Nanobody substitutions against an Amycolatopsis winged helix-turn-helix regulator

An arginine stands out from a helix of the target, with a histidine, other arginines and a lysine as neighbors. The target is a winged helix-turn-helix transcriptional regulator from Amycolatopsis, possibly a single domain of it, and the binder is a nanobody. Every structure and outcome here comes from prediction, and nothing has been measured.

Target sequence: MTNKPDDLLGYVYEWLADQLTERIKSGDLPPMAPLPAERNLAAAYGVSLGTARHATRVLRKRGLVITVRSKGTYVAPQEPDQQ

Starting nanobody: EVQLVESGGGLVQAGGSLRLSCAASGFTLSSADTTWYRQAPGKEREWVAAIESDGSTYYADSVKGRFTISRDNSKNTVYLQMNSLKPEDTAVYYCNVDEIKNGRVVEDYWGQGTQVTVSS

The two are predicted to dock like this:
């Protein structure tokens, strides 16, 4: 389910960050996989471009993705649970 | 040793303009991502605008078209130009700077905030 709830009272970017976190945990977005472009994330989840970019920033702060300048954003290599 | 000092807040009439500044010391802003947040009384802190180290900018929907974020690398300062201000923009504005190494946020820093009050 990629739809934003119609009556979401919290910040949309947090909801989107949680949706993407679940996809990473489930393996739908495996380590080293590229995240979809922010415009595509925005369209897929029904959010604005700025919201999609901020959600990606939240994932980065969580350590779930890395950003490689001029290449894009990727699911972090090597899982954070290093024992 | 990293310090962020916001300034430029104040009281302004609706429809007016203000320019906020976030001046950094102990850290170079051109190698970081800088974000403005705001918090009104009784509300959660809200993201407003961001400028990435490569100069890319993006905005929350509530301010797009009215606010412009920019950076002056020679002064190590990020600005938020706020035009067409509304009473709903009344809040304390904070700058937040993410230190990035190897594509990861390794530390972030916050300023003390600057008050913006927009009267009707």

Residues are numbered sequentially along each chain, without an antibody numbering scheme. Substitutions are always in the binder, and each mutant is compared with the baseline, the best design so far.

1. What does D54Q+R104Y do, removing charges from CDR2 and CDR3? It ranks about level with the starting design. Neither design has a reliable placement on the target, so there are no contacts to interpret. The start remains the baseline.

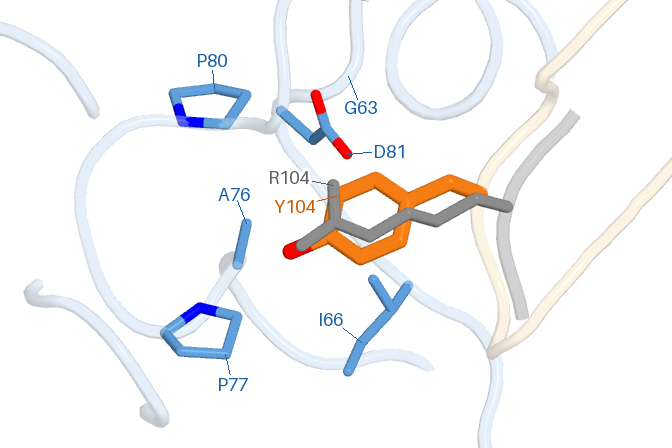
R104Y near target G63, I66, A76 and P77, with the old side chain gray, the new one orange and target residues blue. Throughout, dashed lines are the polar contacts of just the one model drawn; the discussion ignores those that don't recur across predictions.

2. How does Y58K in CDR2 fare? It is expected to hurt, and is dropped. Lysine might be a poor match for a positively charged surface, but with both poses uncertain, that is only a guess.

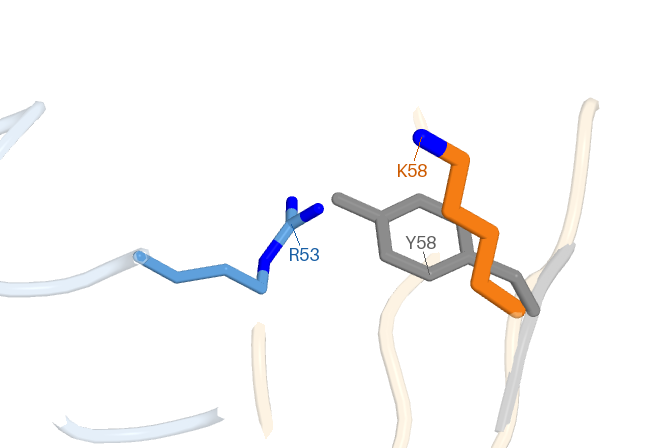
Y58K near target R53, with the old binder superimposed on the new pose.

3. What about R104Y alone, in CDR3? Predicted affinity is essentially unchanged, and the pose stays unresolved. The earlier pair did much the same, so D54Q seems to add little. The baseline stands.

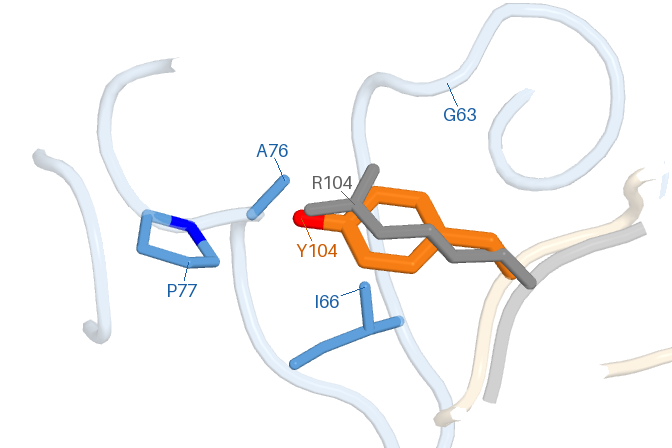
R104Y near target G63, I66, A76 and P77.

4. What comes of S56R+I100S, in CDR2 and CDR3? The mutant ranks higher and becomes the baseline. A well-defined pose appears, in which binder R56 forms a salt bridge with target E38 and lies against target R53 despite their like charges. Binder S100 makes no lasting contact. The new bridge is a plausible anchor, though the two substitutions are not tested apart.

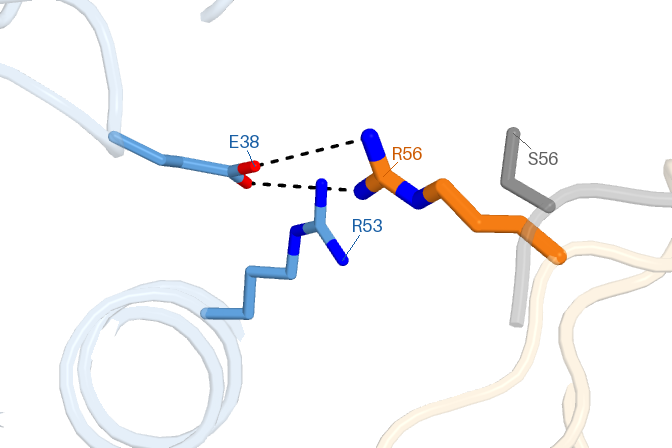
S56R with target E38 and R53.

5. How does R56Y+Y58T play out in CDR2? Predicted affinity decreases, and the pose becomes uncertain. Tyrosine cannot replace the charge pairing of binder R56 with target E38, and threonine is much smaller than the Y58 ring that covers target G50, R53 and H54. Either loss could matter, and both substitutions are discarded.

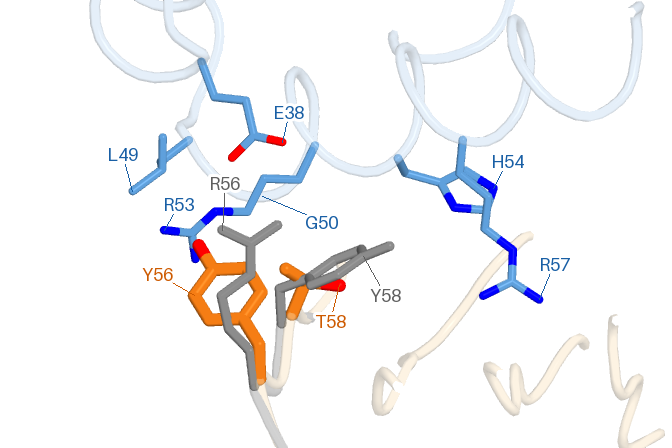
R56Y+Y58T superimposed on the earlier pose, with target E38, G50, R53, H54 and R57.

6. What happens with D33G+T34I in CDR1, together with G103M in CDR3? The mutant scores far below the baseline and is set aside. In the baseline, binder D33 forms a salt bridge with target R60, T34 grazes target R57, and G103 makes a backbone hydrogen bond with the target strand at T67. No dependable pose survives. Losing the acid or restricting the glycine's flexible backbone could each be responsible.

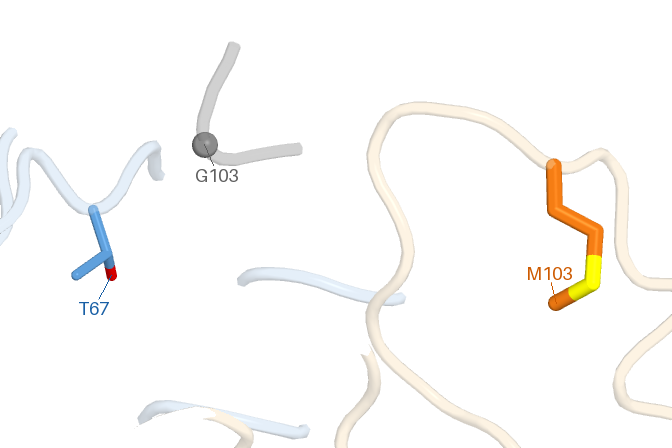
G103M superimposed on the earlier pose, with target T67.

7. What is the effect of V105I in CDR3? It is expected to enhance affinity, and is kept. Like valine, isoleucine rests against target R60 and K61, and its extra carbon may fit their long aliphatic stems better. Binder D33 also gains packing and a salt bridge with target R57, so part of the benefit may be indirect.

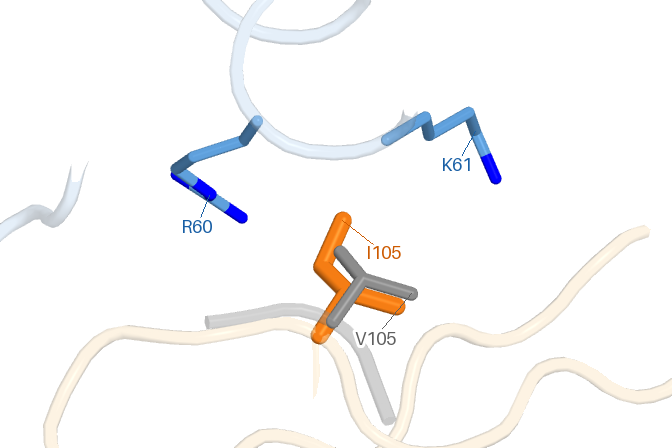
V105I with target R60 and K61.

8. Where does Y58H+N96Q+S100E, spanning CDR2 and CDR3, leave the design? It ranks much lower, so the baseline holds. Binder Y58 lies over target G50, R53 and H54 and hydrogen-bonds to R57, while binder N96 hydrogen-bonds to target K61 and S100 has no regular partner. The mutant cannot be placed reliably. A smaller ring or a longer amide may upset those contacts, but neither is isolated.

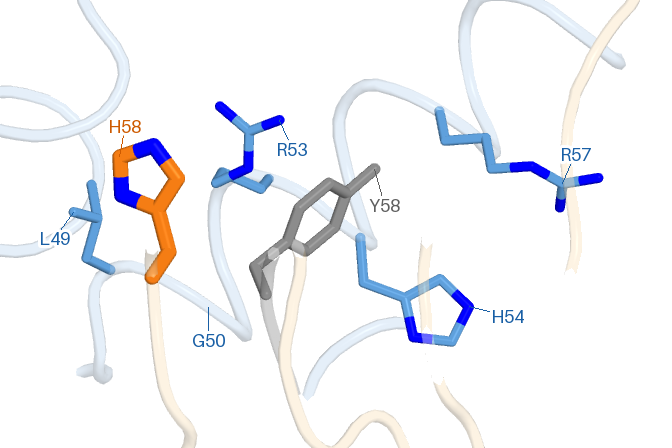
Y58H with target G50, R53, H54 and R57.

9. How does T57D in CDR2 compare? Predicted affinity increases, and the substitution is carried forward. The threonine has no consistent contact, and the aspartate only brushes target R53. So little contact hardly explains the gain, though added negative charge near a basic helix may contribute.

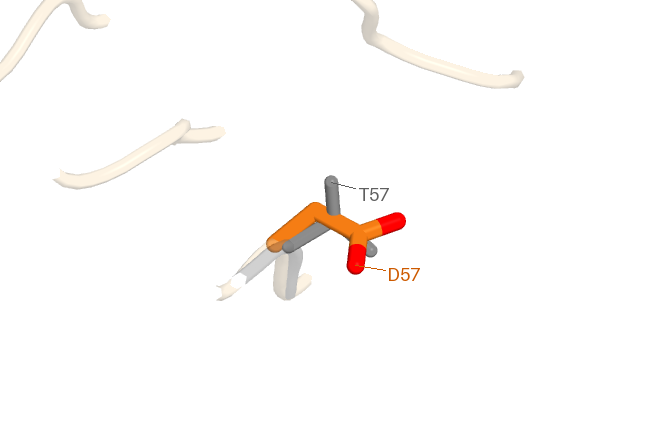
Close-up of T57D, with no target residue near enough to draw.

10. What follows from D33N in CDR1? It is expected to reduce affinity sharply, and is rejected. Binder D33 packs against target R57 and forms salt bridges with R57 and R60, whereas asparagine merely skims R60. Binder Y37 and N96 pick up hydrogen bonds to target R57, apparently without making up the loss. Because the two side chains are so similar in shape, this single substitution points to the charge.

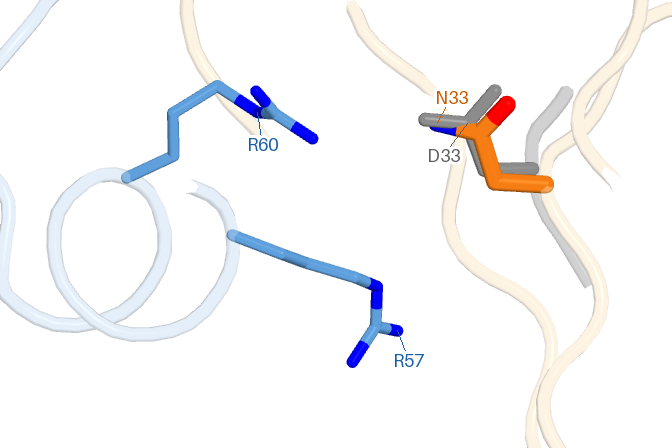
D33N with target R57 and R60.

11. What does E52Q+D57M in CDR2 do alongside I105P in CDR3? The mutant scores well below the baseline and is not kept. The binder adopts a different pose. Its residue 52 moves from light contact with target R57 to packing and hydrogen bonding with R62, and its residue 57 leaves target R53 for a backbone hydrogen bond with Q83. Binder P105 loses the isoleucine's packing against target R60 and K61. Removing both acids and that packing may make the original site less attractive.

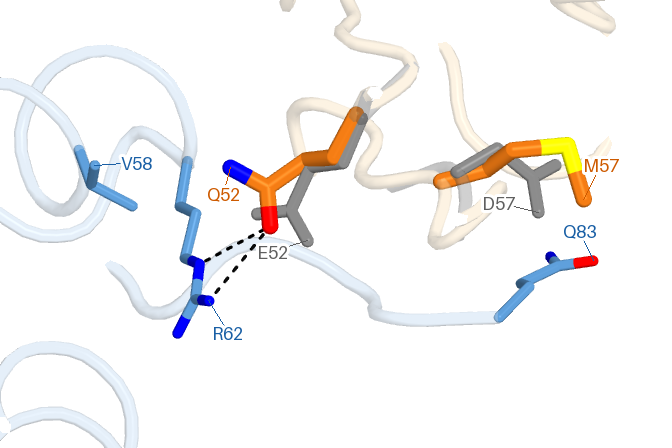
E52Q+D57M with target V58, R62 and Q83, the old binder superimposed on the new pose.

12. How does A50I in CDR2 turn out? It is expected to hurt badly, and alanine stays. Binder A50 has no persistent target contact, yet the isoleucine mutant has no trustworthy pose. The contacts give no explanation, although the bulkier side chain may crowd its neighbors.

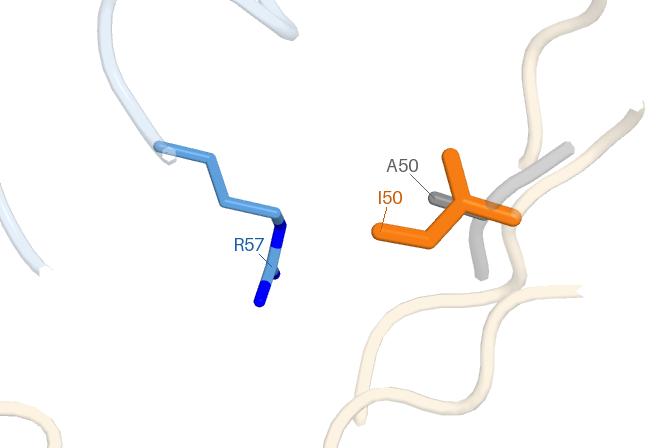
A50I near target R57.

13. What results from Y58N+E107K, in CDR2 and CDR3? The mutant scores above the baseline and replaces it. Binder N58 gives up the tyrosine's contact with target H54, keeps G50 and R53, and adds a hydrogen bond to the backbone of G50. Glycine leaves that backbone accessible to a short amide. Binder residue 107 has no stable contact in either form, which makes N58 the likelier contributor without proving it.

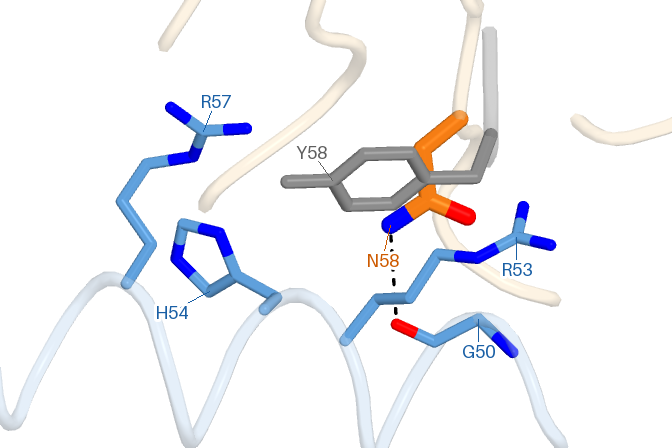
Y58N with target G50, R53, H54 and R57.

14. What about R56S+K101V, in CDR2 and CDR3? Predicted affinity decreases steeply, and both are dropped. The pose is no longer well defined. Serine is too short and lacks the charge to hold target E38 or lie along R53 as binder R56 does. Binder K101 has no regular target contact, so suspicion falls mainly on the loss of arginine.

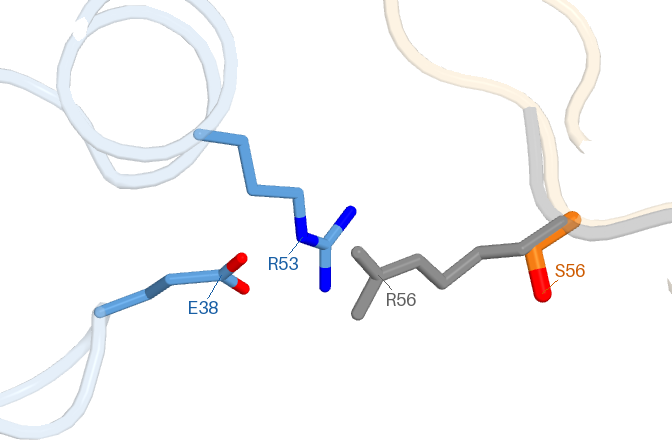
R56S superimposed on the earlier pose, with target E38 and R53.

15. How does T35I in CDR1 fare with D98E+K101R in CDR3? The combination is expected to help, and becomes the baseline. Binder T35 only grazes target H54 and R57, while I35 packs against R57. Binder D98 pairs with target K61 alone, but the longer E98 packs against both R57 and K61 and forms salt bridges with them. Binder residue 101 still makes no lasting contact, and D33 loses its bridge to target R60. Closer enclosure of target R57 may outweigh that loss, though the credit cannot be divided.

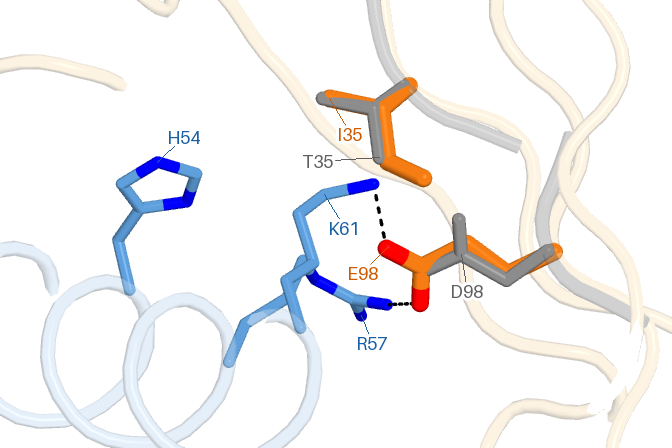
T35I+D98E with target H54, R57 and K61.

16. What is the effect of R56L+D57G in CDR2? The mutant ranks far lower and is discarded. Binder L56 loses the salt bridge with target E38 and only skims R53, and G57 loses the aspartate's light touch on R53. Binder N58 also lets go of target G50, and D33 no longer packs against target R57. These wider losses suggest that this stretch of CDR2 steadies other parts of the interface.

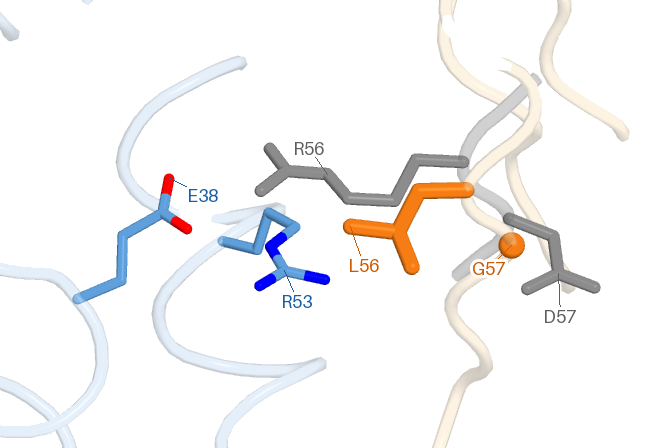
R56L+D57G with target E38 and R53.

17. What comes of N58S+R104L, in CDR2 and CDR3? It is expected to reduce affinity, so the baseline stays. Binder S58 loses the hydrogen bond to the target G50 backbone and only brushes G50 and R53. Binder L104 keeps the arginine's packing against target I66 but cannot form its salt bridge with E79. Either missing polar contact could account for the decline.

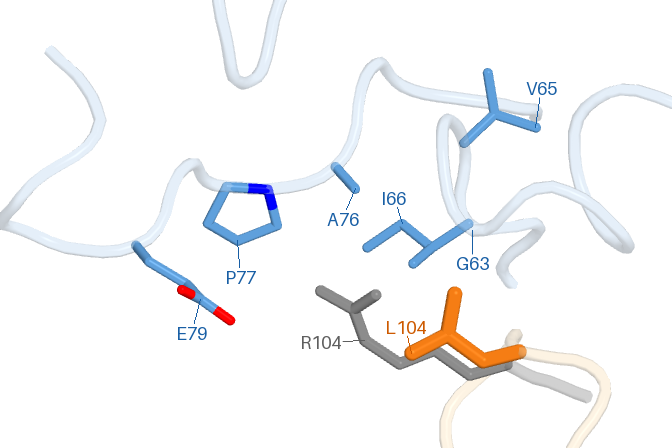
R104L with target V65, I66, A76, P77 and E79.

The best design overall is mutant 15, which carries T35I+S56R+T57D+Y58N+D98E+I100S+K101R+V105I+E107K. It ranks far higher than the start, and its interface is predicted with confidence.

Final nanobody: EVQLVESGGGLVQAGGSLRLSCAASGFTLSSADTIWYRQAPGKEREWVAAIESDGRDNYADSVKGRFTISRDNSKNTVYLQMNSLKPEDTAVYYCNVEESRNGRIVKDYWGQGTQVTVSS

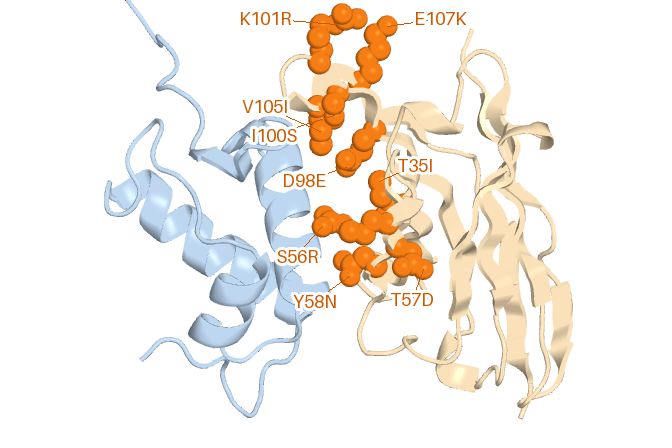
The whole final complex, with the target pale blue, the binder pale orange and side chains that differ from the start as orange spheres.

What does this target want from a binder? The predictions favor acids facing its basic helix. Binder D33, E52 and E98 form salt bridges with target R57, while E98 and D108 pair with target K61, which also hydrogen-bonds to binder N96. Aspartate is favored at binder position 57 too. Branched hydrophobic side chains appear to suit the stems of the basic residues, with binder I35 against target R57 and I105 against target R60 and K61.

Toward the edges, the models favor arginine at binder position 56 for target E38, and probably at 104 for target E79. Asparagine at binder position 58 reaches the target G50 backbone, and binder G103 pairs with the backbone of target T67. The framework, untested here, also takes part: binder Y37 and W47 lie against target H54, E44 and E46 against Y11, and W47 against Y13, while binder D61 hydrogen-bonds to target S48.

The clearest predicted warnings are against neutralizing binder D33 and enlarging A50 to isoleucine. Every mutant that replaces binder R56 also ranks lower, though always with a second substitution present.